Scientist: The target is a bacterial DUF5615 domain-containing protein: MIKFLLDQNLSPKTVAFLRSLGWEAKDLRELGKSGADDHEIYELAKAGNWIFVTYDLDFSRRFMADKKLEGLILLRVHPQTVEILHPVLQDFLQKVKPEDLRGSIATLELHRYRLRKVRG
The starting design is a minibinder of 83 residues: MTYKERYRRRVAEVLSEELTEEDKKLIDRALDLFEKKYPDPAFFEWLAKDYILIKVDEKGNAVAVPDEDEVFEEIKKEYEEEQ

In silico complex, binder last:
Amino acid sequence: MIKFLLDQNLSPKTVAFLRSLGWEAKDLRELGKSGADDHEIYELAKAGNWIFVTYDLDFSRRFMADKKLEGLILLRVHPQTVEILHPVLQDFLQKVKPEDLRGSIATLELHRYRLRKVRG
Amino acid sequence: MTYKERYRRRVAEVLSEELTEEDKKLIDRALDLFEKKYPDPAFFEWLAKDYILIKVDEKGNAVAVPDEDEVFEEIKKEYEEEQ
């Protein structure tokens, strides 16, 4: 089952939103990891088999390097308000099969997404 | 199978939809334009293997049309950095 881990810089409203759509989702604060550095966050996401959701492009480099993360959603939605982000997330998750997120980087923008397979 | 056929197949698979003839033509036309601008067969084989771009039109339809130079240039840069 696909589950999402949200970076702590995302609004708490966003984890609630994903849950309201029926997805399993947590943010880093719920795992007691507020203030963890990117290395710790990445290792945590790998260990729990989370699809990690973040605005931080550095996580794509980490995923490309070891290929072990369950999946990555990179947000490039501007402005970074929930009123803009939530429709983008909902539309993306309605259109793309959860199975295609596994082993992939999905880059979400306002009117398009890119999906890149990292692990076959 | 050509790279365009593989690309279209992956789009349909990801979206769980059968592509219309119009969708196929739009995808092929966009890929043709990018081939003319950046004639690099290895890049397009790489693109079709691991990458898709999906646009959402104003009616909410998902169409894989890689027709924006800015986005295509970003993807091309990713390819080059990894070679």
Where do they meet?

Colleague: Binder strand 1 pairs with the target's H111 to K117 stretch through backbone hydrogen bonds. Glutamates in and just before binder helix 4 form salt bridges with target R76, R112, R114 and R116, while V14 in binder helix 1 rests against target V96 and L115. All the structures and outcomes here are computed predictions, plausible but unconfirmed by measurement.

Scientist: Each step is compared with the best design so far, the reference. How does E70D look for binding?

Colleague: Promising: predicted binding improves, and this becomes the reference. In binder helix 4, E70 has no lasting target contact, whereas D70 forms a salt bridge with target R112. The shorter side chain probably places the same charge better, although binder I52 and V71 lose their packing against target L115 and R114, respectively.

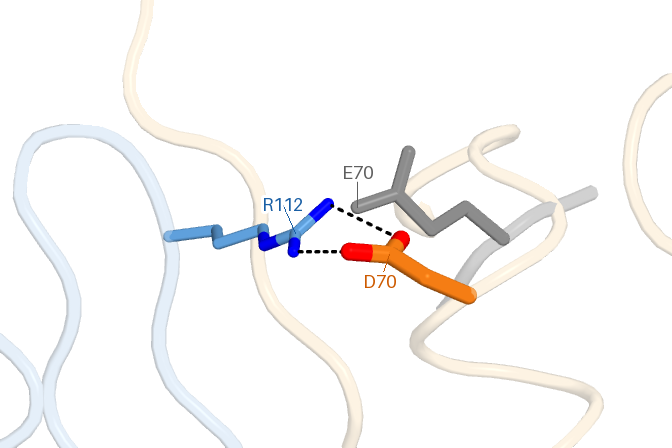
E70D beside target R112, with the old side chain gray, the new one orange and target residues blue. Here and below, any dashes link polar atoms that lie close in one sampled model; the description keeps to bonds found in a majority of the models.

Scientist: Would V56M be predicted to bind less well than the reference?

Colleague: Yes, less well, so valine stays. On binder strand 1, V56 nestles against target H111 and Y113. Methionine keeps the packing and backbone hydrogen bond with H111 but loses Y113, suggesting that a compact, branched side chain fits better than a long, flexible one.

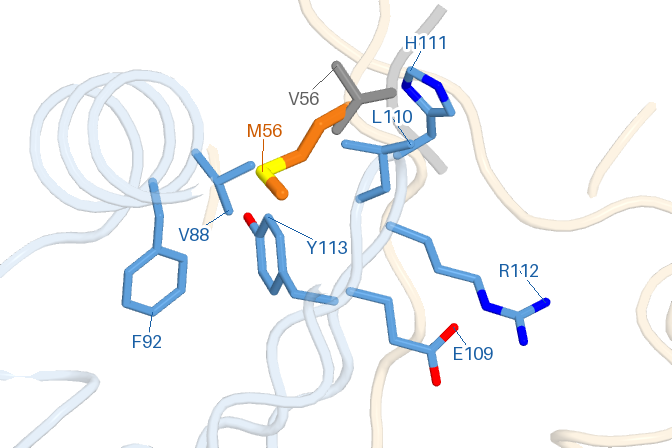
V56M with nearby target residues, including H111 and Y113.

Scientist: How does V56F affect the thermodynamic favourability of binding?

Colleague: It goes down sharply in the prediction. Phenylalanine keeps the backbone bond and touches target Y113, but trades packing on H111 for K95. Elsewhere, some contacts form, while binder V14 and A62 lose target V96 and K95. The bulky ring may shift how the binder sits.

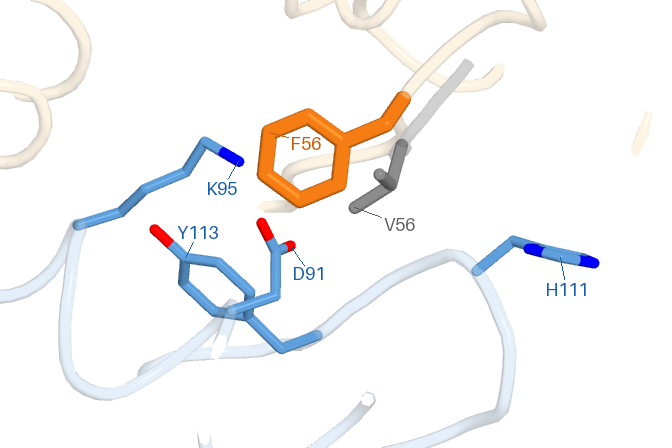
V56F among target D91, K95, H111 and Y113.

Scientist: Does I52K with I75A disrupt association with the target?

Colleague: Yes, predicted association is severely disrupted. In the reference, I52 on binder strand 1 makes a backbone bond with target L115, and I75 on helix 4 lies against target R114. The variant cannot be placed reliably. Adding positive charge near a basic surface and trimming a hydrophobic contact could each hurt, but their effects are inseparable here.

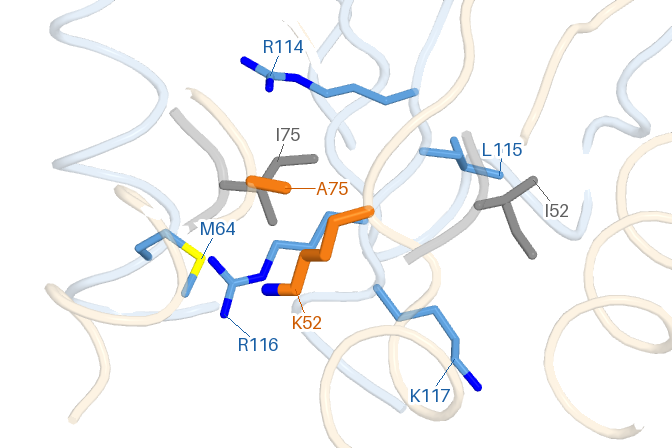
I52K and I75A laid onto the reference pose, near target R114, L115, R116 and K117.

Scientist: Might V56Y with E82Q be expected to bind more poorly?

Colleague: Yes, much poorer binding is expected. Tyrosine puts a large ring where valine meets target H111 and Y113, and glutamine removes the charge that pairs binder E82, in helix 4, with target R116. Either could matter, and there is no dependable pose to show the new contacts.

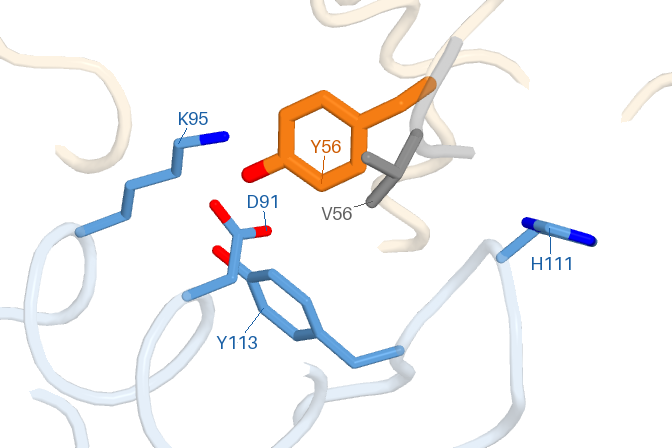
V56Y with target D91, K95, H111 and Y113.

Scientist: How do P66Y and E78L look together?

Colleague: Very poor; modelled binding deteriorates greatly. Binder loop residue P66 normally leans on target R112, and E78 in helix 4 forms a salt bridge with target R116. The variant's placement is uncertain, so losing proline's rigidity and losing the charge are only candidate explanations.

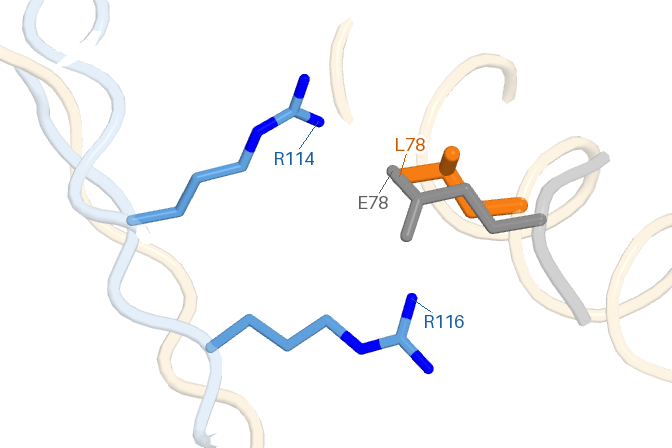
E78L laid onto the reference pose, beside target R114 and R116.

Scientist: Would Y51A be expected to bind less well than the reference?

Colleague: Yes, far less well. Y51 on binder strand 1 lies against target R114 and R116, and with alanine no convincing pose emerges. An aromatic ring offers arginines a broad surface that a methyl group cannot, which probably explains the loss.

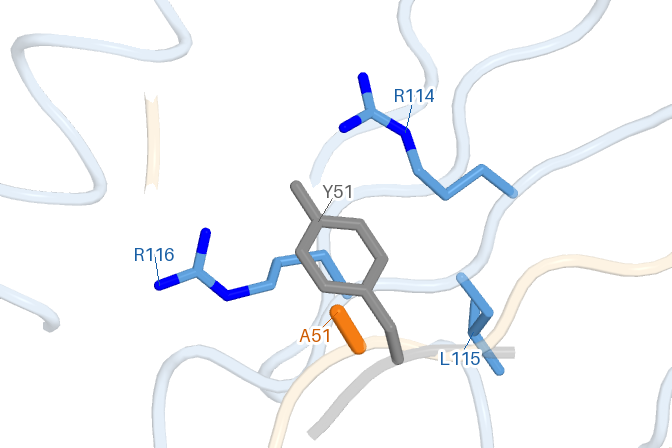
Y51A facing target R114, L115 and R116.

Scientist: What do I75E and E78Y do to the favourability of binding?

Colleague: Its computed favourability drops steeply, so the reference still carries only E70D. These helix 4 swaps replace the hydrophobic contact with target R114 and the acid paired with target R116. The new contacts are uncertain and neither swap is isolated, but an acid at 75 apparently cannot make up for what is removed.

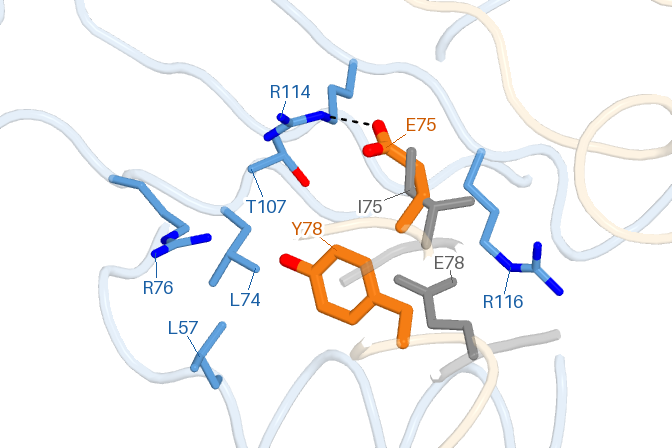
I75E and E78Y with target residues including R76, R114 and R116.

Scientist: Does D50T disrupt association?

Colleague: No, predicted association is promoted, and the swap joins the reference. At this position in binder helix 3, threonine keeps aspartate's backbone bond to target K117 and adds packing against R116. Neighbouring binder Y51 also gains contact with target L115. Packing seems more useful here than a negative charge that forms no salt bridge.

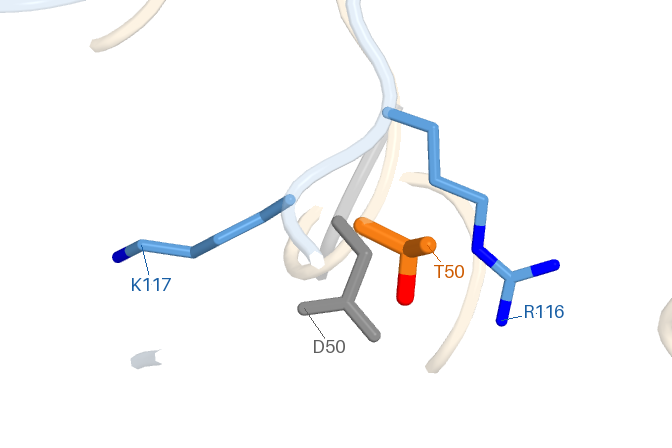
D50T beside target R116 and K117.

Scientist: Might K55W be expected to bind more poorly?

Colleague: Yes, far poorer binding is expected, and the reference stands. K55 on binder strand 1 only grazes target H111 and R112, while tryptophan settles against R112. Binder E68 loses its salt bridge to that arginine, and binder V14 and L15 gain contacts with target L115 and K95. These mixed changes don't clearly explain the drop.

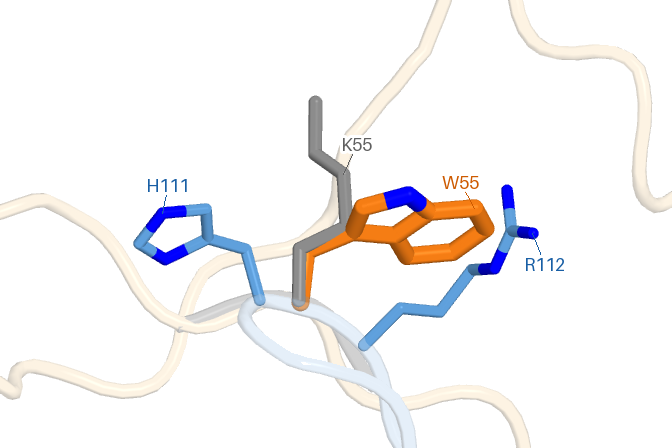
K55W beside target H111 and R112.

Scientist: How does L26E combined with K55W look?

Colleague: Poor; predicted binding deteriorates relative to the reference. W55 again rests on target R112, while position 26 in binder helix 2 has no lasting target contact as either leucine or glutamate. The drop is smaller than with K55W alone, for reasons the contacts don't reveal.

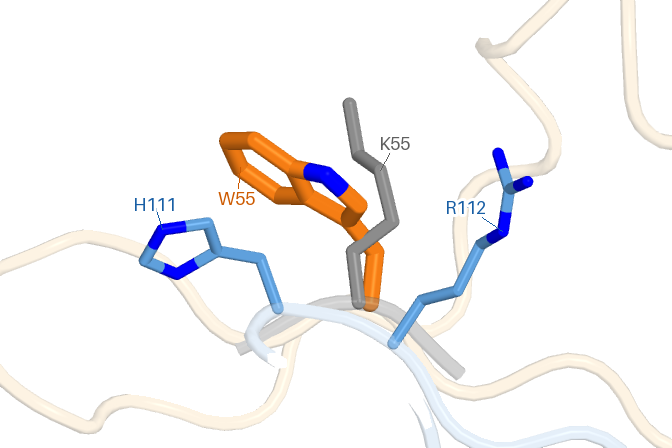
K55W in the variant carrying L26E, with target H111 and R112.

Scientist: Would E68P be predicted to bind less well?

Colleague: Yes, much less well. From its binder loop, E68 both packs against target R112 and forms a salt bridge with it, while proline makes no persistent contact. Losing those interactions without replacement may be the cost, and proline could also distort the loop.

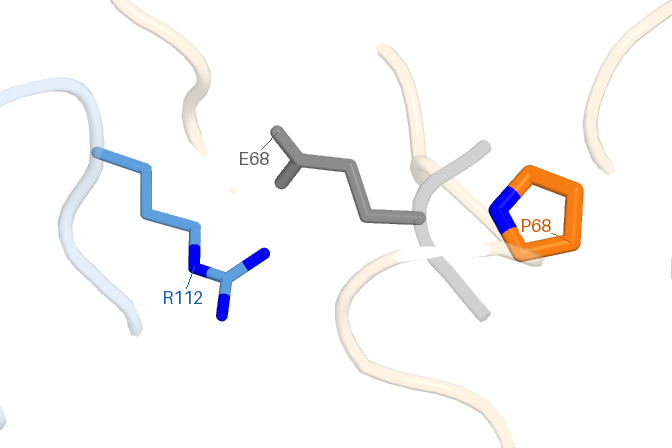
E68P near target R112.

Scientist: How is the favourability of binding affected by V71D?

Colleague: It falls a long way in the prediction. In the current reference, V71 on binder helix 4 sits against target R112 and R114. Aspartate gains a salt bridge to R112 but gives up that packing and lies near the like charge of target E109, while binder E68 loses its own bridge. Repulsion and lost packing probably outweigh the new pairing.

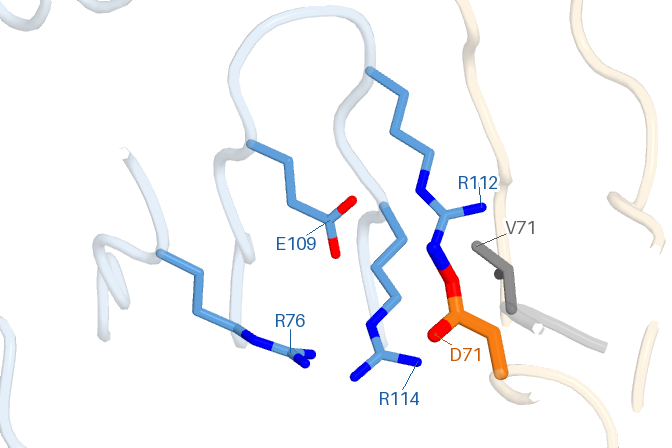
V71D among target R76, E109, R112 and R114.

Scientist: Does E82D disrupt association?

Colleague: No, modelled association is essentially unaffected, and the reference keeps E82. Either acid at this helix 4 position forms a salt bridge with target R116, so side-chain length seems to matter little.

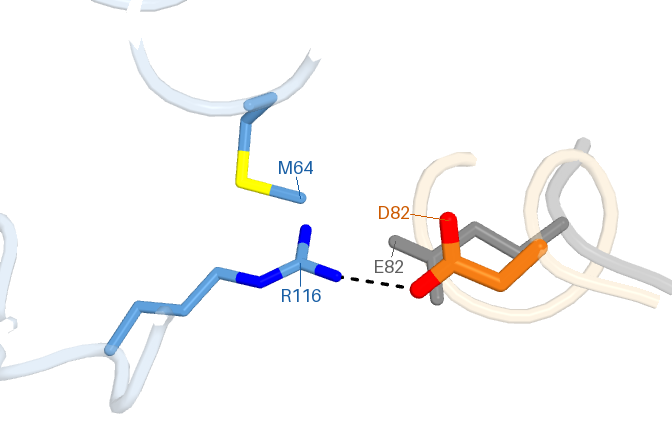
E82D with target M64 and R116.

Scientist: Might L33Q with K55W be expected to bind more poorly?

Colleague: Yes, poorer binding is expected, so the pair is set aside. Neither leucine nor glutamine at 33, in binder helix 2, steadily touches the target, and W55 replaces lysine's glancing contacts with packing on target R112. The loss is milder than with K55W alone, so any influence of L33Q is presumably indirect.

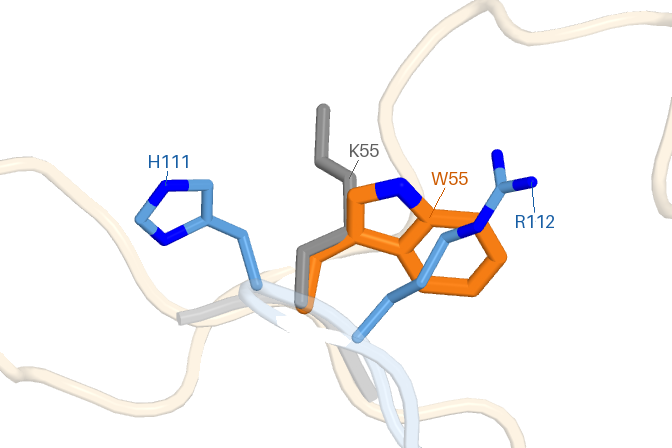
K55W in the variant carrying L33Q, with target H111 and R112.

Scientist: How does K55W with A64P look for binding?

Colleague: Very promising: predicted binding improves greatly, and both swaps enter the reference. W55 lies against target R112, while binder loop position 64 has no lasting target contact before or after. Binder V14 gains a backbone bond with target K97, binder L15 meets target K95, and binder D69 takes over from E68 in pairing with R112. Binder I54 and A62 stop packing against target Y113 and K95.

Since K55W alone fares so badly, A64P makes the difference in this background, perhaps by stiffening the loop in a shape that accommodates tryptophan. What it would do without W55 is unknown.

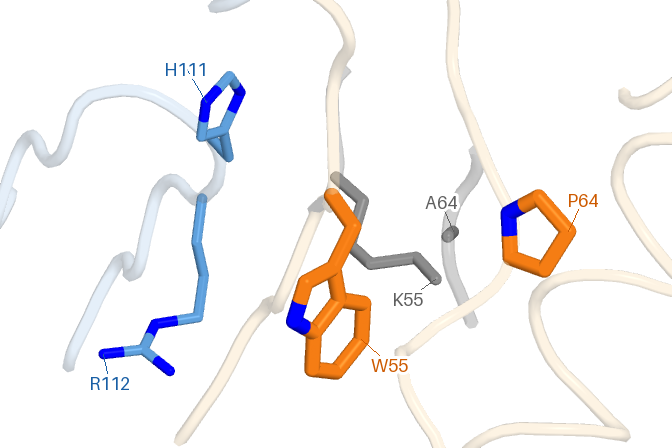
K55W and A64P with target H111 and R112.

Scientist: Which design is best overall?

Colleague: The one carrying D50T, K55W, A64P and E70D, which has a confidently modelled interface and is predicted to bind far better than the start: MTYKERYRRRVAEVLSEELTEEDKKLIDRALDLFEKKYPDPAFFEWLAKTYILIWVDEKGNAVPVPDEDDVFEEIKKEYEEEQ

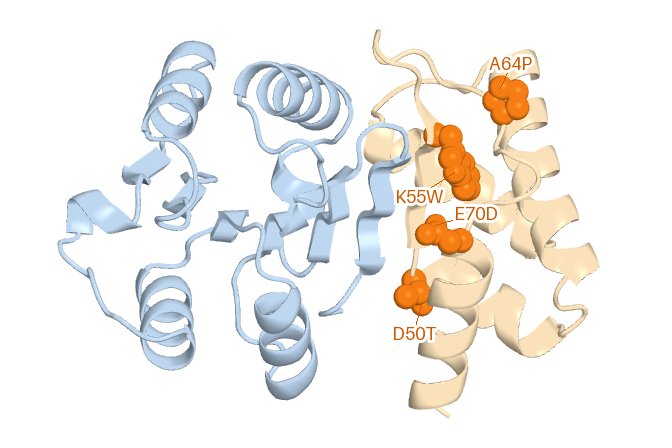
The whole final complex, with the target pale blue, the binder pale orange and side chains that differ from the start as orange spheres.

Scientist: So what does this target want from a binder?

Colleague: The predictions favour backbone pairing from binder positions 50, 52, 54 and 56 to target K117, L115, Y113 and H111, supported by binder V14 and L15 against the target's K95 to K97 stretch. Along the paired segment, they prefer threonine to aspartate at 50, an aromatic ring at 51 and compact valine at 56. Among these variants, tryptophan at 55 pays off only alongside proline at 64.

They also favour meeting the target's arginines with both charge and hydrophobic surface. Binder D69 and D70 pair with target R112, E74 with target R76 and R114, and E78 and either acid at 82 with target R116, while position 71 does better as valine. They argue against bulk at 56, shrinking Y51, proline at 68 and an acid at 71, close to target E109. Keeping binder I52, P66, I75 and E78 also looks prudent, though that evidence comes only from paired swaps.